User: The target is an archaeal winged helix-turn-helix transcriptional regulator.

Target sequence: MLIDALSAMSNEYRIMILESLKEGRKRPQDMEKITGLTRGGLERHLKLLMDSYLVEKETYVEEGRAKVIYYLSLEAKEFFSNLEDLYSEFHKSMVKRRSPEEYKRENIKILSLKIDKVNESLEELERIKENNEIDDREYLNLKVEYVNDLIRYQQELSNL

Starting minibinder: MEELLKRLESSDPKQAEKFIDLLYEDYKKNGVTEEDIKRIEKSLPKFDRRDRIRFKILIRILKRRL

Predicted starting complex, target first:
Amino acid sequence: MLIDALSAMSNEYRIMILESLKEGRKRPQDMEKITGLTRGGLERHLKLLMDSYLVEKETYVEEGRAKVIYYLSLEAKEFFSNLEDLYSEFHKSMVKRRSPEEYKRENIKILSLKIDKVNESLEELERIKENNEIDDREYLNLKVEYVNDLIRYQQELSNL
Amino acid sequence: MEELLKRLESSDPKQAEKFIDLLYEDYKKNGVTEEDIKRIEKSLPKFDRRDRIRFKILIRILKRRL
Repeated sequence: MLIDALSAMSNEYRIMILESLKEGRKRPQDMEKITGLTRGGLERHLKLLMDSYLVEKETYVEEGRAKVIYYLSLEAKEFFSNLEDLYSEFHKSMVKRRSPEEYKRENIKILSLKIDKVNESLEELERIKENNEIDDREYLNLKVEYVNDLIRYQQELSNL
Repeated sequence: MEELLKRLESSDPKQAEKFIDLLYEDYKKNGVTEEDIKRIEKSLPKFDRRDRIRFKILIRILKRRL
């Protein structure tokens, strides 16, 4: 149920845990430092996150001692990525309606960065080709992709 | 940059394009160090050839300011 997943995420410490795990796998002591929780408090929150399938743990033996490491499930990584995209679209719609001038200004900034990146990438692609670091087929494929991106971004910019 | 590099180091190879975009954006705001570039380079072996070339292009862009 969606309500169960939202409930598992609706806590400041569980949010801190989830955000830290986006950076990679963590040992309990690492998350204790990040959250400021005791081990018992941390384990209670981790259990709630594991019960909702957001967090998994791996138990292993190192130098004769059992150790644990925690990480986001594959499904949770994909879910959070999709959720971020969904929220971004909601936020854009809200800003567009409530602050049209701010929306336009922000999109000009974003598109300008994307255009700069593509132009710089095209420049370096030519240098790689000149240095024989890429074959003709790879070069043409990348160049077509970058040129298509550039055209698309420029069209989007003109439509603002 | 530190947070993005940690995420890159643990990332799925399918996420190459996402990280290239994020790294470029951070670089434009905050710059980059030689150590940052070395960490990016250490992550390259997990990516396929097409994505490794894209990362090499990014690295050349980042090096323009060193």

Advisor: All structures and binding effects here are computed estimates, untested by experiment.

User: What does p.Ser10Arg/p.Ile61Asn/p.Arg64Lys do to the binder?

Advisor: Predicted affinity falls sharply. In the starting design, our reference, Ser10 hydrogen-bonds to the backbone of target Glu23, while Ile61 and Arg64 in helix 4 lie against target Glu120 and its neighbors. The variant cannot be placed reliably, and no single replacement can be blamed.

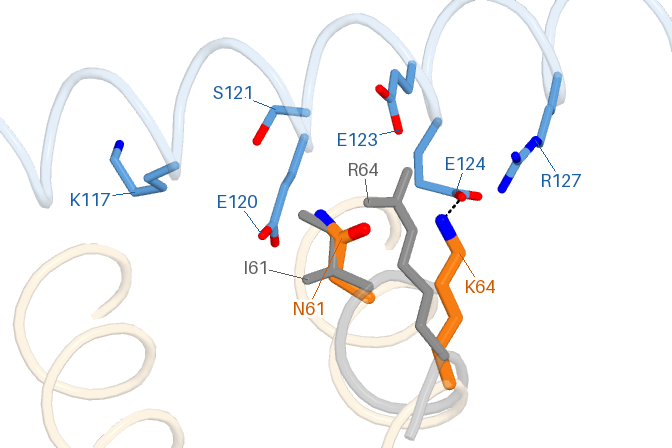
Replacements p.Arg64Lys and p.Ile61Asn near target Glu120, Ser121, Glu123 and Glu124, with old side chains gray, new ones orange and target residues blue. Here and below, any dashes link polar atoms that lie close in one sampled model; only those that persist from model to model count as bonds in the text.

User: What about p.Tyr24Trp, in helix 2?

Advisor: It is predicted to bind much worse. Like tyrosine, tryptophan touches target Leu113, Lys117 and Glu120, and it adds Asp116, but the hydrogen bond to the Lys117 backbone disappears. Binder Lys28, Ile61 and Arg64 also lose contacts, suggesting that the larger ring disturbs the surrounding fit.

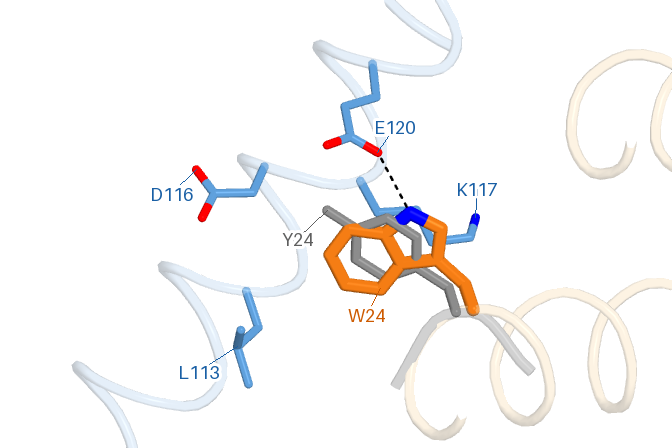
Replacement p.Tyr24Trp beside target Leu113, Asp116, Lys117 and Glu120.

User: And p.Glu3Pro/p.Arg49Met/p.Ile57Ser?

Advisor: Computed binding goes down steeply, with no dependable bound structure. The replacements remove Arg49's charge, which pairs with target Glu138, shrink Ile57 beside target Leu125, Ile128 and Tyr146, and put proline in helix 1. Any of these could contribute.

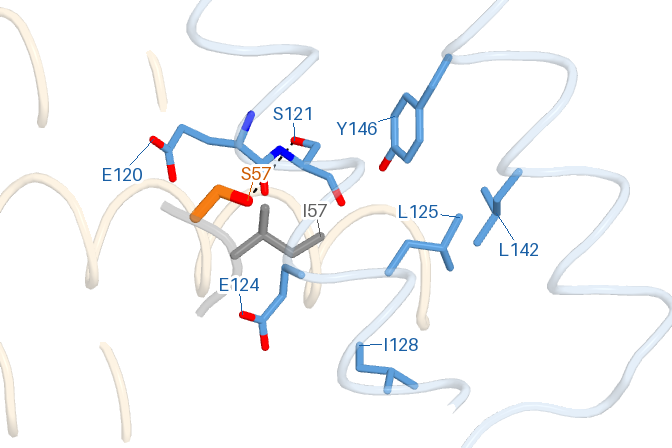
Replacement p.Ile57Ser near target Ser121, Leu125, Ile128 and Tyr146.

User: How does p.Glu3Asp fare?

Advisor: Predicted affinity is essentially unchanged. The shorter side chain stops resting against target Glu23 but keeps a negative charge near it, so the lost contact seems to matter little.

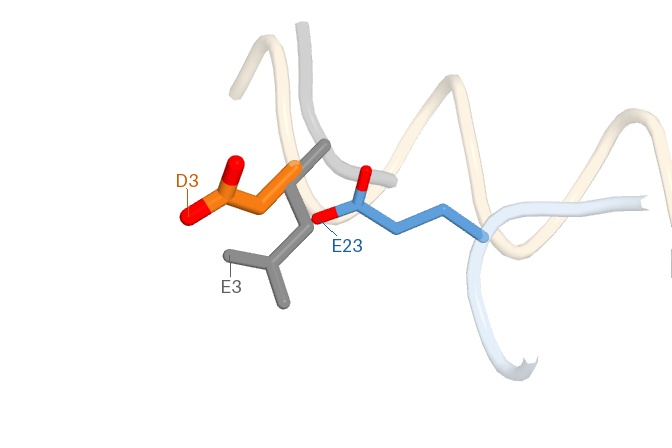
Replacement p.Glu3Asp beside target Glu23.

User: What happens with p.Arg7Gln/p.Arg54Tyr/p.Arg60Trp?

Advisor: This design is predicted to bind far more weakly. In the reference, Arg7 only grazes target Lys22, but Arg54 and Arg60 form salt bridges with target Glu145 and Glu124. Removing positive charge from this acidic surface is a plausible cause, although the variant's placement is too uncertain to tell.

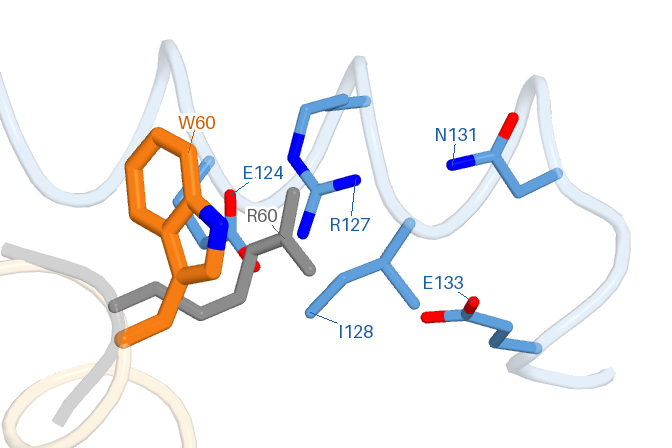
Replacement p.Arg60Trp near target Glu124, Arg127 and Ile128.

User: And p.Asp21Glu, in helix 2?

Advisor: Computed binding stays about level. Aspartate forms a salt bridge with target Lys117, whereas the longer glutamate hardly reaches it. That pairing appears dispensable.

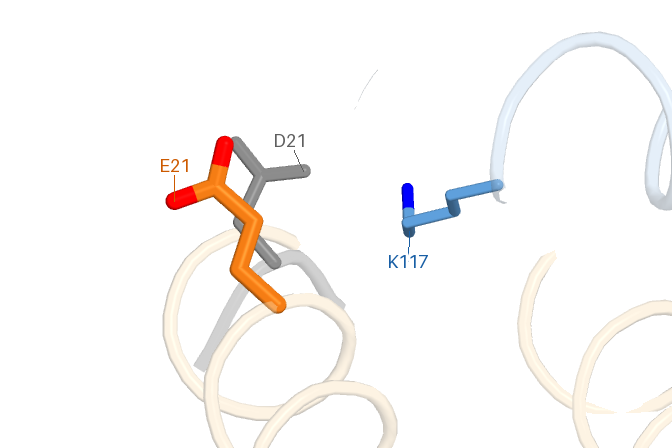
Replacement p.Asp21Glu beside target Lys117.

User: What does p.Ile57Ala do?

Advisor: It is predicted to weaken binding greatly. Isoleucine nestles among target Ser121, Leu125, Ile128 and Tyr146. Alanine loses Leu125 and only brushes the others, probably leaving a largely hydrophobic hollow unfilled.

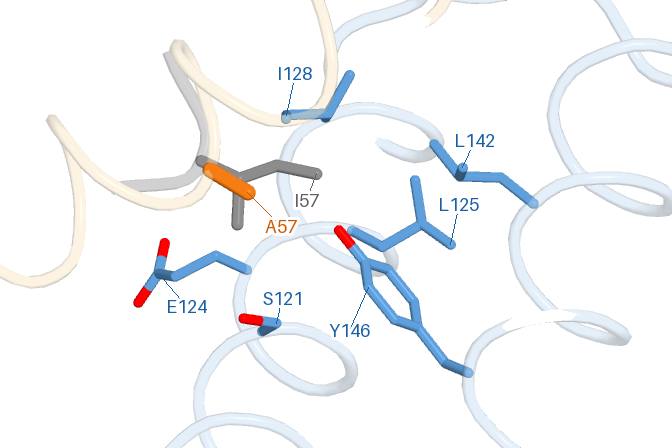
Replacement p.Ile57Ala among target Ser121, Leu125, Ile128 and Tyr146.

User: How about p.Tyr24Arg/p.Ile61Lys/p.Arg64Leu?

Advisor: Predicted affinity falls a long way. All three original side chains meet target Glu120, and Arg64 also pairs with target Glu123 and Glu124. Losing the ring, the compact hydrophobic group and that charge together may undo this patch, but no trustworthy complex emerges to show how.

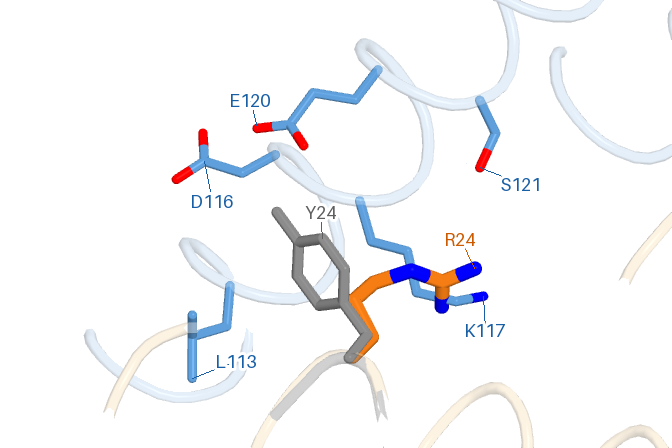
Replacement p.Tyr24Arg near target Leu113, Lys117 and Glu120, with the variant laid onto the reference's pose.

User: And p.Glu3Gln/p.Arg60Phe/p.Arg64Lys?

Advisor: The combination is predicted to bind much worse. Gln3 scarcely meets target Glu23. Phe60 lies against target Glu124, Arg127 and Ile128 but cannot form a salt bridge. Lys64 keeps the bridges to target Glu123 and Glu124 yet loses arginine's close packing, and binder Lys28 no longer pairs with target Glu120. Each replacement's share is unresolved.

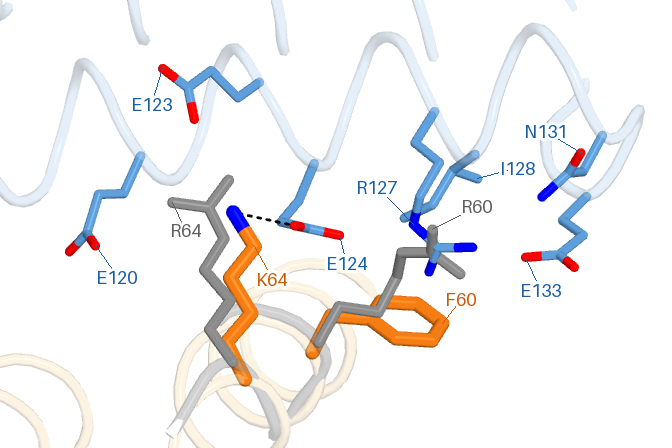
Replacements p.Arg64Lys and p.Arg60Phe near target Glu120, Glu123, Glu124, Arg127 and Ile128.

User: What about p.Arg60His alone?

Advisor: Computed binding goes down. Histidine still touches target Glu124 and Ile128, but the salt bridge to Glu124 is gone. Since histidine is shorter and mostly neutral, this suggests that the position needs charge as well as packing.

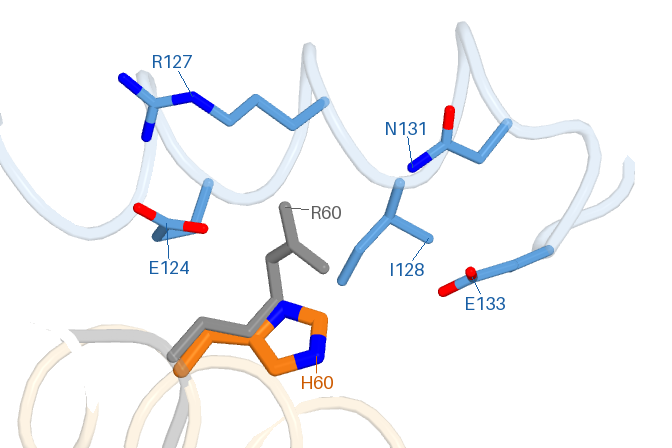
Replacement p.Arg60His beside target Glu124 and Ile128.

User: And p.Arg7Tyr/p.Lys28Ala/p.Arg60Leu?

Advisor: It is predicted to bind more weakly. Tyr7 finds no lasting partner, and Ala28 gives up the salt bridge to target Glu120 and most contact with target Leu113. Leu60, like histidine, keeps the packing without the bridge to target Glu124. The lost charges plausibly outweigh a new pairing of binder Lys18 with target Asp85.

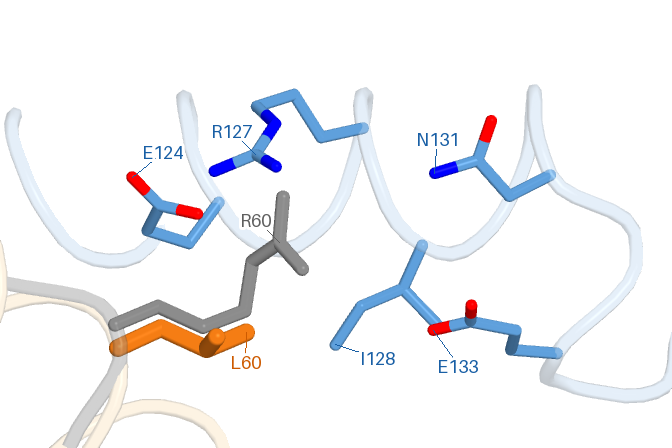
Replacement p.Arg60Leu beside target Glu124 and Ile128.

User: What does p.Arg64Ile do?

Advisor: Predicted affinity falls. Arginine stretches along target Glu120 and Glu124 and forms salt bridges with Glu123 and Glu124, while isoleucine only skims Glu124. A short nonpolar side chain seems poorly suited to this acidic cluster, even though it removes the like charge near target Arg127.

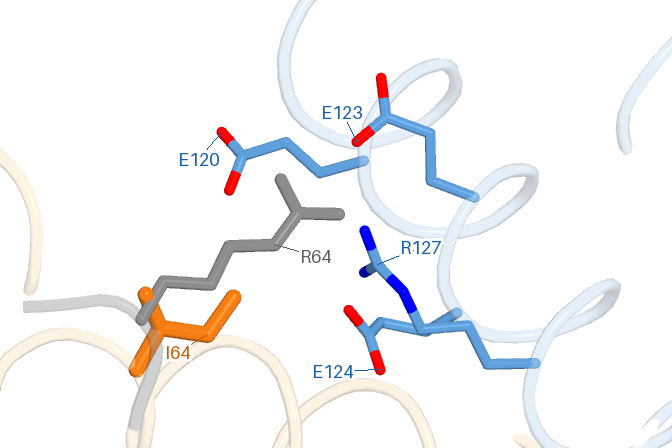
Replacement p.Arg64Ile near target Glu120, Glu123, Glu124 and Arg127.

User: How does p.Asp12Leu fare?

Advisor: This replacement is predicted to strengthen binding, and the design becomes the reference. Aspartate, in the loop after helix 1, has no stable partner. Leucine settles against target Lys77 and Glu78, probably using the nonpolar stretches of their side chains. Binder Ser10 gains hydrogen bonds to target Gly24 and Lys77, and binder Arg7 presses against target Lys22, although binder Arg54 loses its bridge to target Glu145.

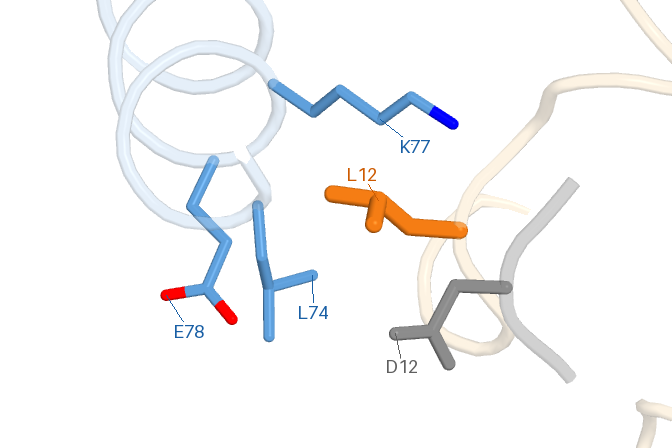
Replacement p.Asp12Leu beside target Leu74, Lys77 and Glu78.

User: With Leu12 carried forward, what about p.Glu3Lys?

Advisor: Computed binding is much the same, so the reference stays. Both glutamate and lysine make only glancing contact with target Glu23, which may be why reversing the charge achieves so little.

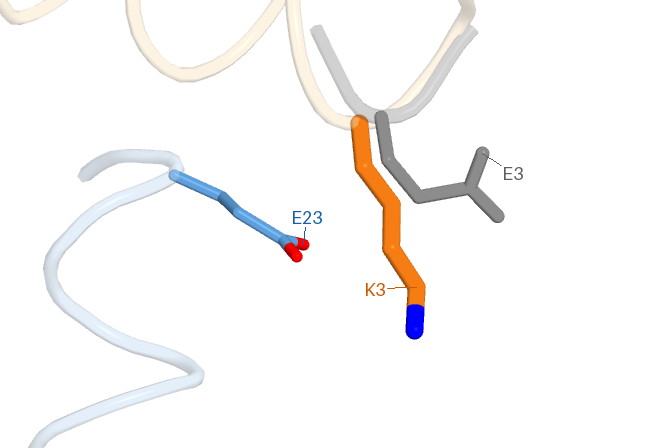
Replacement p.Glu3Lys beside target Glu23.

User: And p.Glu3His/p.Arg7His/p.Ile61Gln?

Advisor: Predicted affinity falls steeply, and the binder's position becomes uncertain. Glu3 is peripheral, but in the reference Arg7 forms a salt bridge with target Glu19, and Ile61 rests on target Glu120 and Ser121. Every polar replacement of Ile61 so far accompanies a large predicted loss, though always alongside other changes.

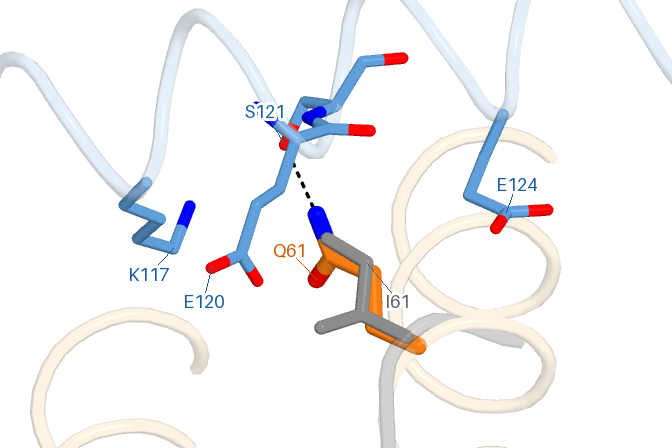
Replacement p.Ile61Gln near target Lys117, Glu120, Ser121 and Glu124.

User: What happens with p.Ile57Phe?

Advisor: It is predicted to bind far worse, with no credible docked arrangement. The rigid ring may not fit where isoleucine sits against target Leu125, Ile128 and Tyr146. Together with the alanine result, this suggests that size and shape matter here as well as hydrophobicity.

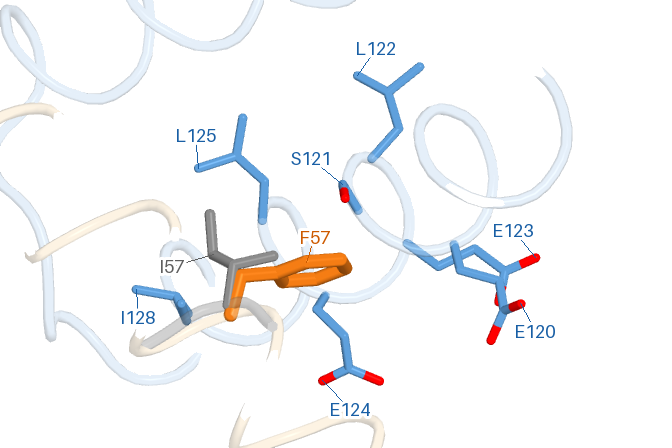
Replacement p.Ile57Phe near target Ser121, Leu125 and Ile128, with the variant laid onto the reference's pose.

User: And p.Lys6Arg/p.Ser10Asn/p.Asp21Phe?

Advisor: This design is predicted to bind more tightly and becomes the reference. Arg6 keeps lysine's contact with target Glu23 and adds a salt bridge. Asn10 retains the hydrogen bonds to target Glu23 and Lys77, loses the one to target Gly24, and fits closely against Glu23. Phe21 trades the seemingly dispensable bridge to target Lys117 for packing against target Leu113 and Lys114. Any of the three could account for the gain.

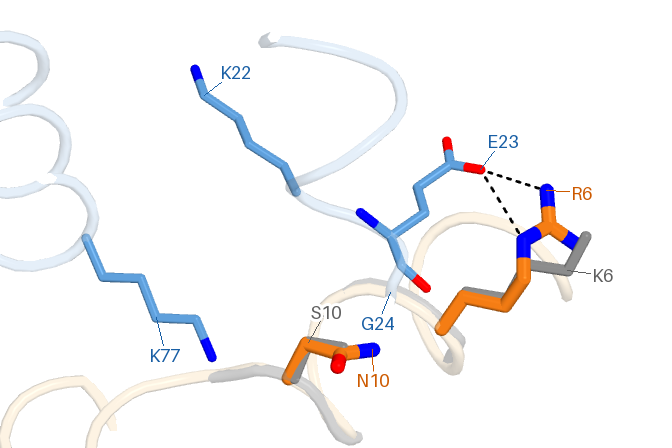
Replacements p.Ser10Asn and p.Lys6Arg near target Lys22, Glu23, Gly24 and Lys77.

User: Which design is best overall?

Advisor: The one carrying p.Lys6Arg/p.Ser10Asn/p.Asp12Leu/p.Asp21Phe. It is predicted to bind better than the start, with a confidently modeled interface.

Final sequence: MEELLRRLENSLPKQAEKFIFLLYEDYKKNGVTEEDIKRIEKSLPKFDRRDRIRFKILIRILKRRL

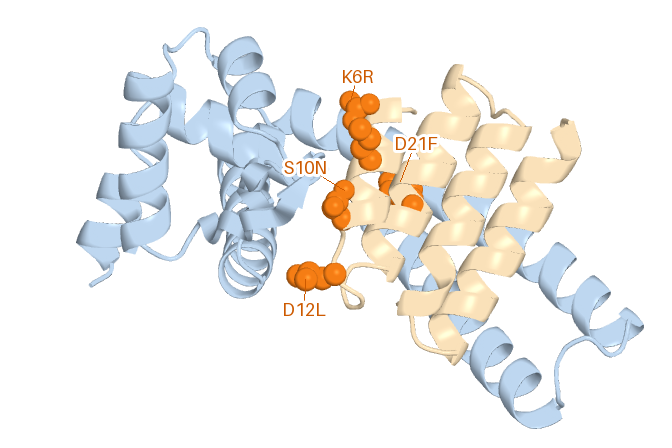
The whole final complex, with the target pale blue, the binder pale orange and side chains that differ from the start as orange spheres.

User: What does this target want from a binder?

Advisor: The predictions favor a closely fitted core, with binder Ile57 against target Leu125, Ile128 and Tyr146, and binder Tyr24 along target Leu113, Lys117 and Glu120. Binder Ile61 also seems worth keeping, though it is never changed alone.

Around that core they favor long, positive side chains, especially binder Arg60 and Arg64 facing target Glu124 and its acidic neighbors. Binder Lys28, Arg49 and Arg50 also pair with glutamates, but their individual value is unknown.

At the edges, they favor leucine at binder position 12 and, as a group, Arg6, Asn10 and Phe21, while position 3 tolerates either charge. They disfavor shrinking or enlarging Ile57, swapping Tyr24 for tryptophan, and putting neutral side chains at 60 or 64.